Scientist: How does a nanobody grip a site where aromatic and aliphatic side chains lie among acidic residues and polar loops? It has to cover greasy surface while satisfying the polar groups it takes away from water. Our target is a Streptomyces killer toxin-like beta/gamma crystallin domain-containing protein.

The target sequence is: MSLTKSRRRKTLQLTGTALGALVLTVATSGAAQANPMQAECSTTGAYGYVYSDWYGSDTRIDFSMTFTDMLADGHHVRARLVTTDVNNVRKNWPWHYNYGGNNTSVDVNSYATNSSGIFNWGIQVARYEGDTYLNSCTNWIV

The starting nanobody is: QVQLVESGGGLVQAGGSLRLSCAASGSISSAYLTGWYRQAPGKQRELVAAITSSGKIKYADSVKGRFTLSRDNAKNTVYLQMNSLKPEDTAVYYCNVRSSYQYWGQGTQVTVSS

Modelled complex:
Amino acid sequence: MSLTKSRRRKTLQLTGTALGALVLTVATSGAAQANPMQAECSTTGAYGYVYSDWYGSDTRIDFSMTFTDMLADGHHVRARLVTTDVNNVRKNWPWHYNYGGNNTSVDVNSYATNSSGIFNWGIQVARYEGDTYLNSCTNWIV
Amino acid sequence: QVQLVESGGGLVQAGGSLRLSCAASGSISSAYLTGWYRQAPGKQRELVAAITSSGKIKYADSVKGRFTLSRDNAKNTVYLQMNSLKPEDTAVYYCNVRSSYQYWGQGTQVTVSS
């Protein structure tokens, strides 16, 4: 009793809905991809990367940075954090230095603050002979 | 995992308006940056507008005065109101949320015909 009425109305409409719903589910466009908060770059003779676990602060970044000398040529490697603020002003933070020669790495754990907000950040890796610039790369998390 | 659902894109005549929405499955009030980027064919993805957890808003120079970013924390949604649209605004618009990770939506096409 009444199962026929309920099921017939549902049955008359059943097959198209279920198949349609499954096809839409398989097409799953719109799922977000999680990307690490990390930037890296290479230039001739040097490599580096920076990352951060940036939790809920828009005026401070706590970062970990590693940069590597990749040539046995007597030049040193530098790396620094770079940021931009709400006014599109780029800031180059202080250099960190690697004088250890080929196949050596330096690790830095530090922070940067800007009351105007940190809207983008990244790394610059550079090679120098004394104070003479040789080459560099820069990359940003976005 | 965070899910981002973008809507509001479409075809519009120059001078027209569109409103983009990005609804997130998790709270965006604790994300330190949320906003919109766009990418036109053959170009790099560029910032359009972003809002921080404290409410600071940055706009690309090319959209200042025409676009307005807003956030509804109760609905976990950011909106981009786009007025005075130009053909140069034609692009895929992507929602971006930054916390411990950054998350990207799948994109919504905006096409502005002359």
């Amino acid at each position: 009793m009444s199962l026929t009425k309920s099921r017939r109305r549902k049955t008359l409409q059943l097959t198209g809905t279920a198949l349609g719903a499954l096809v839409l589910t398989v097409a799953t466009s719109g799922a977000a991809q999680a990307n690490p908060m990390q930037a890296e770059c290479s230039t001739t003779g040097a490599y580096g990367y920076v990352y951060s676990d940036w939790y809920g602060s828009d005026t401070r970044i706590d970062f970990s940075m590693t940069f590597t000398d990749m040539l046995a040529d007597g030049h040193h490697v530098r790396a620094r954090l770079v940021t931009t603020d709400v006014n599109n002003v780029r800031k180059n933070w202080p250099w960190h230095y690697n004088y250890g020669g080929n196949n050596t790495s330096v690790d830095v754990n530090s922070y940067a603050t800007n009351s105007s907000g940190i809207f983008n950040w990244g790394i610059q890796v550079a090679r120098y002979e004394g104070d003479t610039y040789l080459n560099s790369c820069t990359n940003w998390i976005v | 995992q965070v899910q981002l659902v973008e809507s509001g894109g479409g075809l519009v005549q120059a001078g027209g308006s569109l409103r983009l929405s990005c609804a997130a499955s998790g709270s965006i009030s604790s994300a330190y940056l949320t906003g919109w980027y766009r990418q036109a064919p053959g170009k790099q993805r560029e910032l359009v507008a972003a809002i921080t957890s404290s409410g600071k808003i940055k706009y690309a120079d090319s959209v200042k005065g025409r676009f307005t970013l807003s956030r509804d924390n109760a609905k976990n949604t950011v909106y981009l109101q786009m007025n005075s649209l130009k053909p140069e605004d034609t692009a895929v618009y992507y929602c971006n949320v930054r916390s411990s990770y950054q998350y990207w939506g799948q994109g919504t096409q905006v096409t502005v015909s002359s």

Colleague: Every structure and binding outcome here comes from computation, not experiment. Residues are numbered sequentially along each chain, without an antibody scheme. Each trial is compared with the working design, the best one so far.

Scientist: The first trial is Q102A, in the binder's CDR3. Does it weaken binding?

Colleague: Yes, it is predicted to. Q102 lies against target N35 and M37, and its side chain hydrogen-bonds to the backbone of I141. Alanine keeps only the backbone-to-backbone bond with N35, and contacts with target F119 and V142 slip elsewhere. Glutamine's reach and polar tip probably help hold the loop down, so it stays.

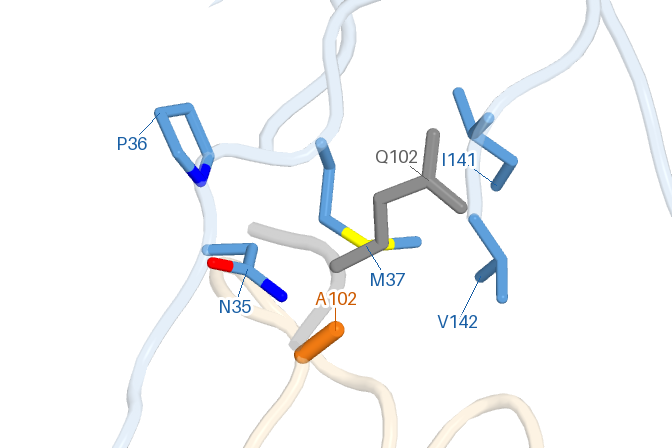
Q102A beside target N35, M37 and I141, with the old side chain gray, the new one orange and target residues blue. Only one of the repeated predictions is pictured each time, with dashes for its possible hydrogen bonds; the discussion ignores those that don't recur across predictions.

Scientist: True or false: S53P, in CDR2, changes binding very little.

Colleague: False; predicted binding deteriorates sharply. Binder S53 hydrogen-bonds to the backbone of target G56, whereas the proline variant cannot be placed reliably on the target at all. Proline lacks both a hydroxyl and a backbone NH, and its ring may force an unsuitable shape on the loop. The swap is dropped.

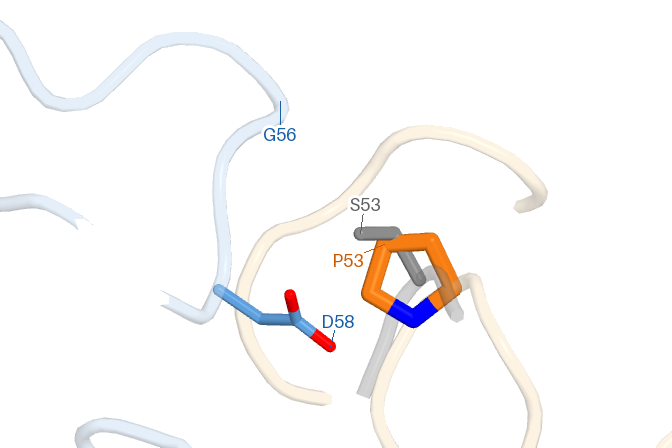
S53P, laid onto the earlier design's pose, near target G56 and D58.

Scientist: Suppose I say K58A, also in CDR2, would impair recognition of the target. True?

Colleague: Not true; recognition is predicted to improve. Binder K58 hydrogen-bonds to target N88 and the D85 backbone, and rests against V86, N88 and F119. Alanine gives up those bonds but still touches V86 and F119, while the backbone of binder Y59 gains a hydrogen bond to N88. A small residue may let the surfaces settle together without confining a long, charged chain. K58A enters the working design.

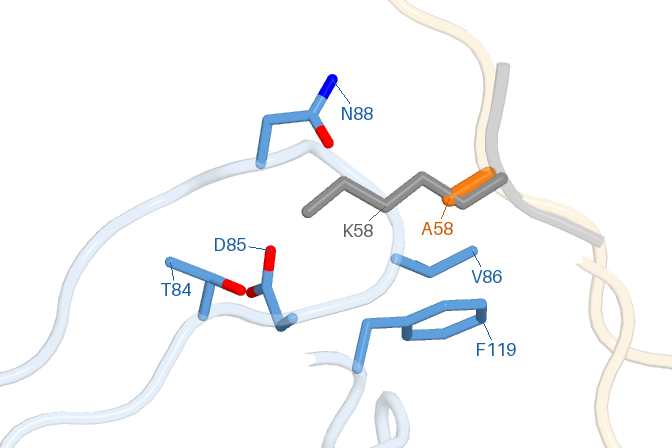
K58A among target D85, V86, N88 and F119.

Scientist: On that new background, would you expect Q102A to destabilise the complex?

Colleague: Yes, the complex is likely destabilised, this time severely. Again the backbone bond to target N35 survives, while the packing against N35 and M37 and the bond to I141 disappear. The contacts don't explain why the penalty is larger now. Glutamine remains.

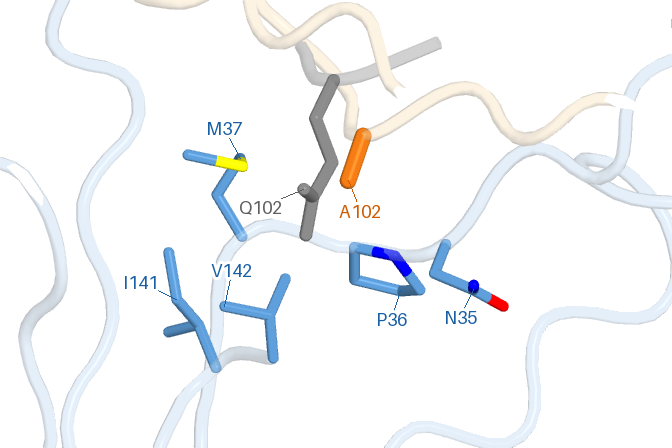
Q102A near target N35, M37 and I141.

Scientist: Are T52L and S53R together, both in CDR2, likely to make the binder stickier?

Colleague: Yes, likely stickier. Binder T52 hydrogen-bonds to target D58 and packs against D58 and F119. Leucine forfeits the bond, keeps the packing and reaches G117 too. At binder position 53, serine by now only grazes D58, and arginine brushes G56, S57 and D58. Binder K56 loses its salt bridge to D58 and its contact with G117 and F119. More hydrocarbon beside F119 could help, as could a positive charge near D58, but neither swap is tested alone. Both are carried forward.

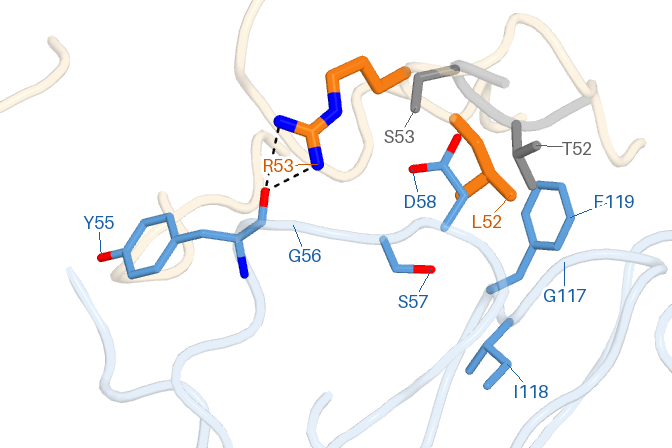
T52L and S53R beside target G56, S57, D58, G117 and F119.

Scientist: Does pairing L33S in CDR1 with Q102A weaken binding?

Colleague: Yes, in the prediction it does. Binder L33 leans on target F119, and Q102 holds N35, M37 and I141; neither replacement keeps a steady contact. Binder L47 picks up F119 and L52 picks up V86, apparently without making up the loss. Q102A is already unfavorable alone, so this trial cannot tell us what L33S costs. Neither is kept.

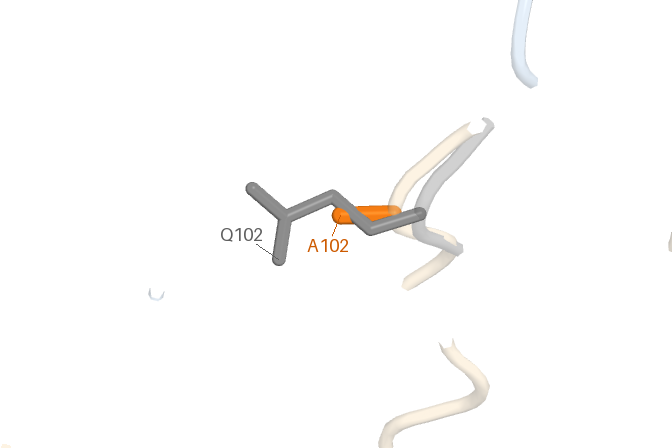
Q102A, with the old binder laid onto the new pose and no target residue close enough to draw.

Scientist: True or false: A58S changes binding very little.

Colleague: True, as modelled. Like alanine, serine at binder position 58 touches target V86 and F119, and it adds a hydrogen bond to the V86 backbone. Elsewhere, binder Y32 loses its packing on W54. A new hydrogen bond replaces bonds to water, so it may bring little net gain. The working design keeps alanine.

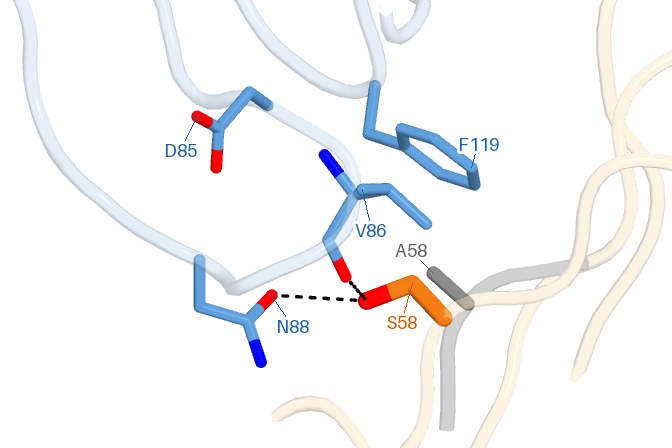
A58S next to target V86 and F119.

Scientist: Then take A58S with S100T, in CDR3. They would impair recognition. True?

Colleague: Not true; predicted recognition stays steady. Serine again bonds to the backbone of target V86. Binder S100 hydrogen-bonds to target Y55, whereas threonine only skims Y55 and M37. Since A58S alone is neutral, the Y55 bond seems dispensable. The working design is unchanged.

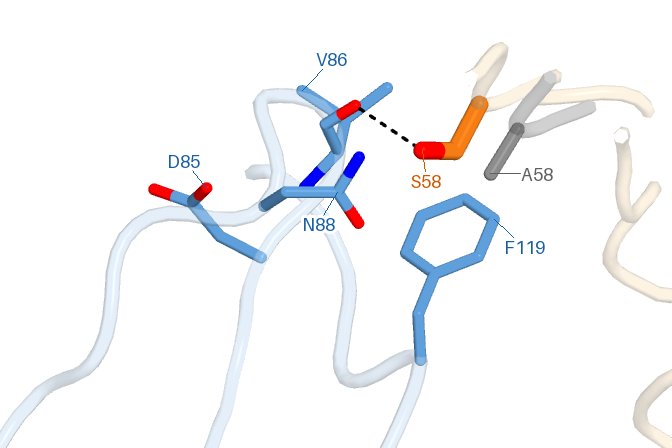
A58S near target D85, V86, N88 and F119.

Scientist: Would you expect Y32A, in CDR1, to destabilise the complex?

Colleague: No, complex stability likely stays the same. In this pose binder Y32 packs only against target W54, and alanine still manages that. Binder L33 and R98 also gain contact with W54, and Q3 with G30, which may compensate for the missing ring. With no gain, tyrosine stays.

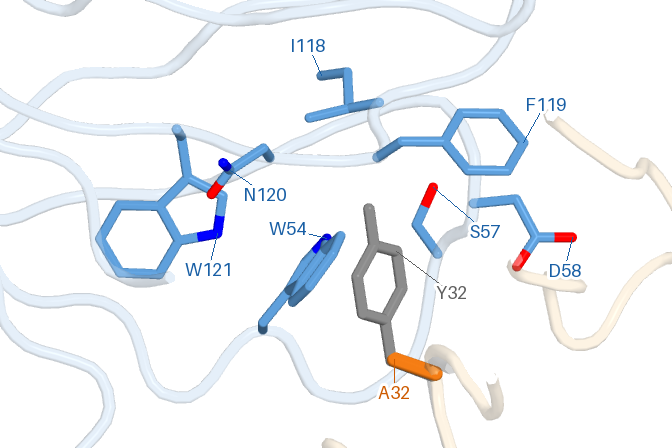
Y32A near target W54, D58, I118 and W121.

Scientist: Is L33I combined with A58S likely to make the binder stickier?

Colleague: No, likely unchanged. Isoleucine rests on target F119 as leucine does, and serine makes its usual bond to V86. Binder K56 gains a bond to the S115 backbone and Y101 touches A34, while R98 lets go of I141. An aliphatic side chain of the same size seems to serve equally at binder position 33. Neither swap is adopted.

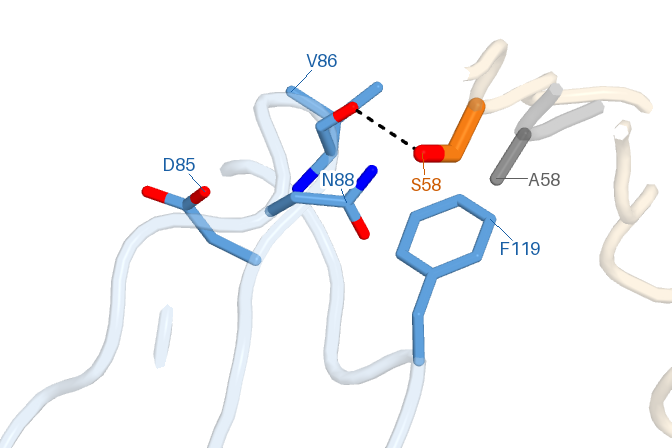
A58S alongside target V86 and F119.

Scientist: Does R98L, in CDR3, weaken binding?

Colleague: No, it is predicted to strengthen it. Binder R98 lies across target M37, I141 and V142 and hydrogen-bonds to the F119 backbone. Leucine packs against W121 and I141 instead, and the binder changes its seating. Binder Y32 now reaches W121, L47 meets N88, and W104 forms a backbone bond with G30. The Y59 bond to N88 goes, as do the contacts of A50 with F119 and Y101 with N35. This hydrophobic patch probably suits leucine better than a charged group that is costly to strip of water. R98L joins the working design.

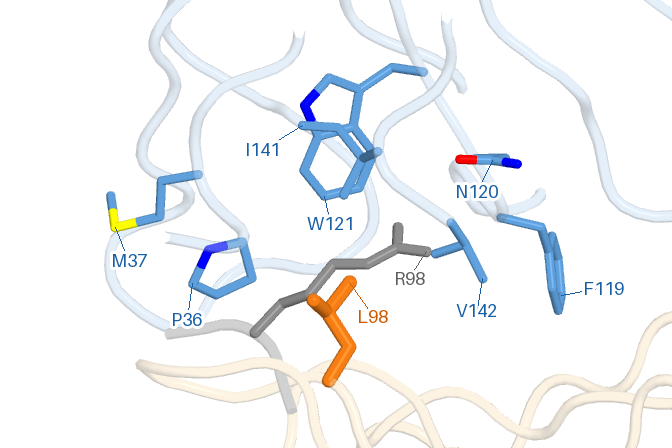
R98L among target M37, F119, W121, I141 and V142.

Scientist: True or false: L33S on its own changes binding very little.

Colleague: False; computed binding deteriorates. Leucine touches target F119, but serine finds no lasting partner. The pose moves, bringing binder L47 and A50 against F119 while framework W104 and Q106 lose their hold on target G30 and S29. Serine is probably too short and polar to cover the aromatic ring, so leucine stays.

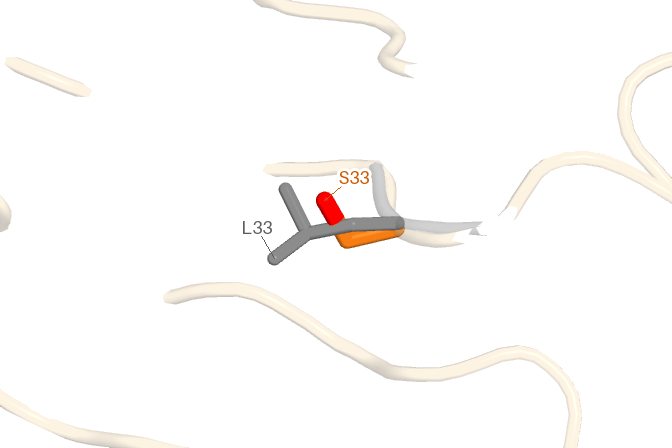
L33S, with the old binder laid onto the new pose and no target residue near enough to show.

Scientist: My next claim is that S100T alone would impair recognition. True?

Colleague: Not true; recognition is expected to hold steady. Binder S100 now only brushes target P36 and W54, and threonine brushes just P36. With so little contact, an extra methyl group seems to make no difference. Serine is retained.

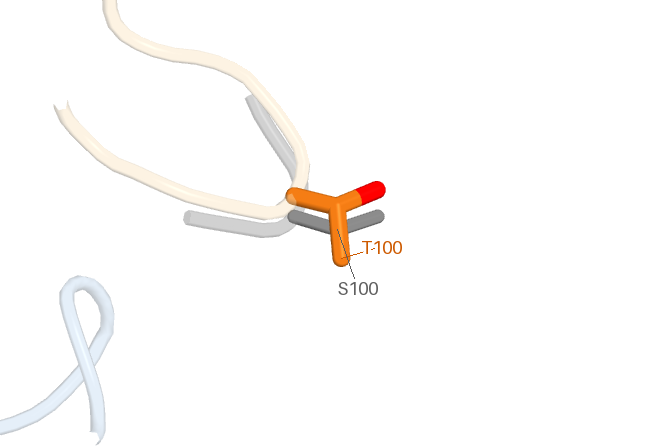
S100T, with no target residue close enough to appear.

Scientist: Would you expect Y32A and S100T together to destabilise the complex?

Colleague: Yes, the complex is likely destabilised. Binder Y32 now packs against target W54, D58 and W121 and hydrogen-bonds to the I118 backbone; alanine keeps only W54. Position 100 remains marginal, with threonine grazing M37 and W54. The binder shifts, and L98 loses target I141, W104 loses G30 and Q106 loses S29. Because S100T alone is neutral on this background, Y32A is the probable cause. The ring that was expendable before R98L appears to matter in the new pose. Both swaps are dropped.

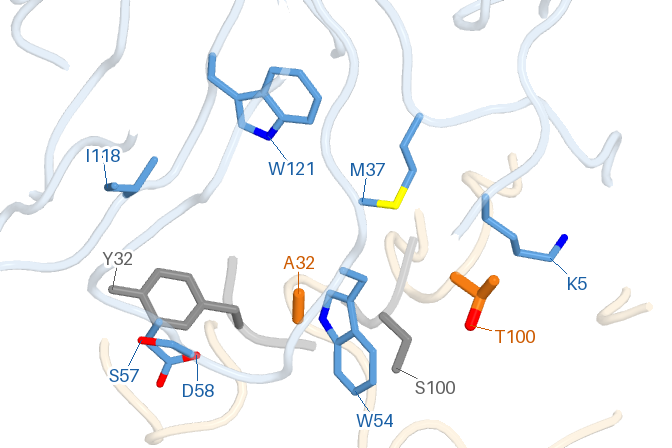
Y32A and S100T near target M37, W54, D58, I118 and W121.

Scientist: Is Y59G in CDR2, together with L98G, likely to make the binder stickier?

Colleague: No, likely far less sticky. Binder Y59 only lightly touches target V86 and N88, and glycine still grazes V86. At position 98, glycine gives up leucine's packing on W121 and I141 and makes no steady contact. The pose shifts, parting binder Y32 from W121 and L52 from F119, although L47 and A50 move onto F119. Uncovering the hydrophobic patch is a plausible cause, but either glycine could also loosen the binder's backbone, and their effects can't be separated. Neither is kept.

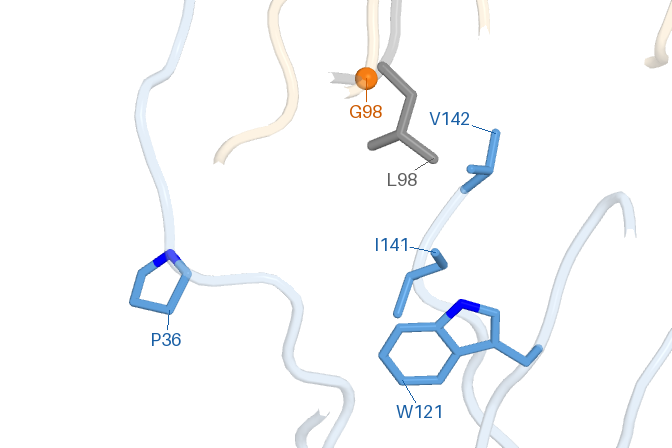
L98G facing target P36, W121, I141 and V142.

Scientist: Does A31S, in CDR1, weaken binding?

Colleague: No, predicted binding looks unaffected. Neither alanine nor serine at binder position 31 holds a steady contact with the target. The pose moves and binder W104 loses its backbone bond to target G30, which suggests that bond is not essential by itself. Alanine stays.

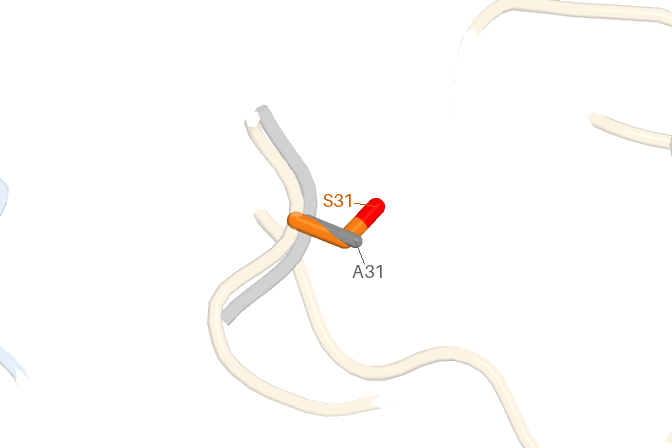
A31S, with no target residue within drawing distance.

Scientist: True or false: L33F changes binding very little.

Colleague: False; modelled binding deteriorates badly. Leucine sits against target F119, but phenylalanine meets V142 instead, the binder is repositioned, and L98 comes off I141. The ring is probably too bulky or rigid for the space. Together with the serine and isoleucine variants, this suggests that shape matters here as well as hydrophobicity. The swap is rejected.

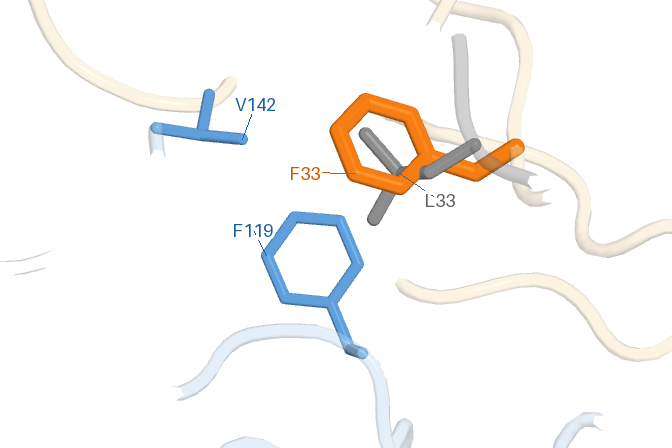
L33F near target F119 and V142.

Scientist: Which design comes out best overall?

Colleague: The one carrying T52L, S53R, K58A and R98L. It is predicted to bind far better than the start, and its interface is modelled with confidence.

Its sequence is: QVQLVESGGGLVQAGGSLRLSCAASGSISSAYLTGWYRQAPGKQRELVAAILRSGKIAYADSVKGRFTLSRDNAKNTVYLQMNSLKPEDTAVYYCNVLSSYQYWGQGTQVTVSS

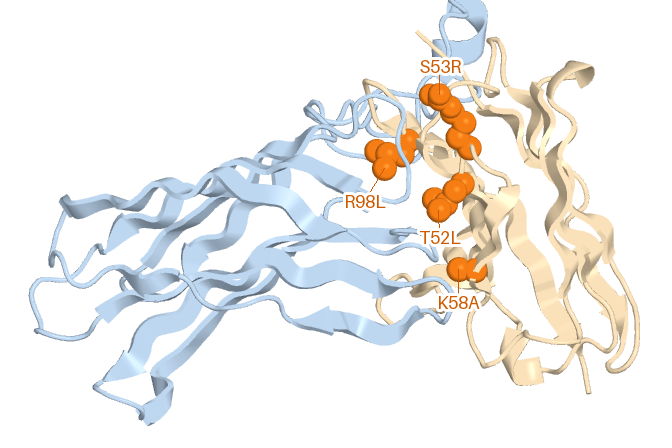
The whole final complex, with the target pale blue, the binder pale orange and the side chains that differ from the start as orange spheres.

Scientist: So what does this target want from a binder?

Colleague: The predictions favor well-fitting hydrophobic side chains over target F119, W121 and I141. That means leucine at binder position 98, a medium aliphatic residue at 33, and a small one, alanine or serine, at 58. They also favor L52 with R53, supported only as a pair, beside target F119 and the G56 to D58 loop, where binder S54 hydrogen-bonds to D58.

Side chains that both pack and bond to the target's backbone appear valuable too: binder Q102 reaching I141 and, in the final pose, Y32 reaching I118. Positions 31 and 100 tolerate the conservative swaps tried.

The predictions disfavor proline at binder position 53, serine or phenylalanine at 33, alanine at 102, and glycines at 59 and 98 together. They also disfavor the original long, charged residues at 58 and 98, despite the hydrogen bonds those make.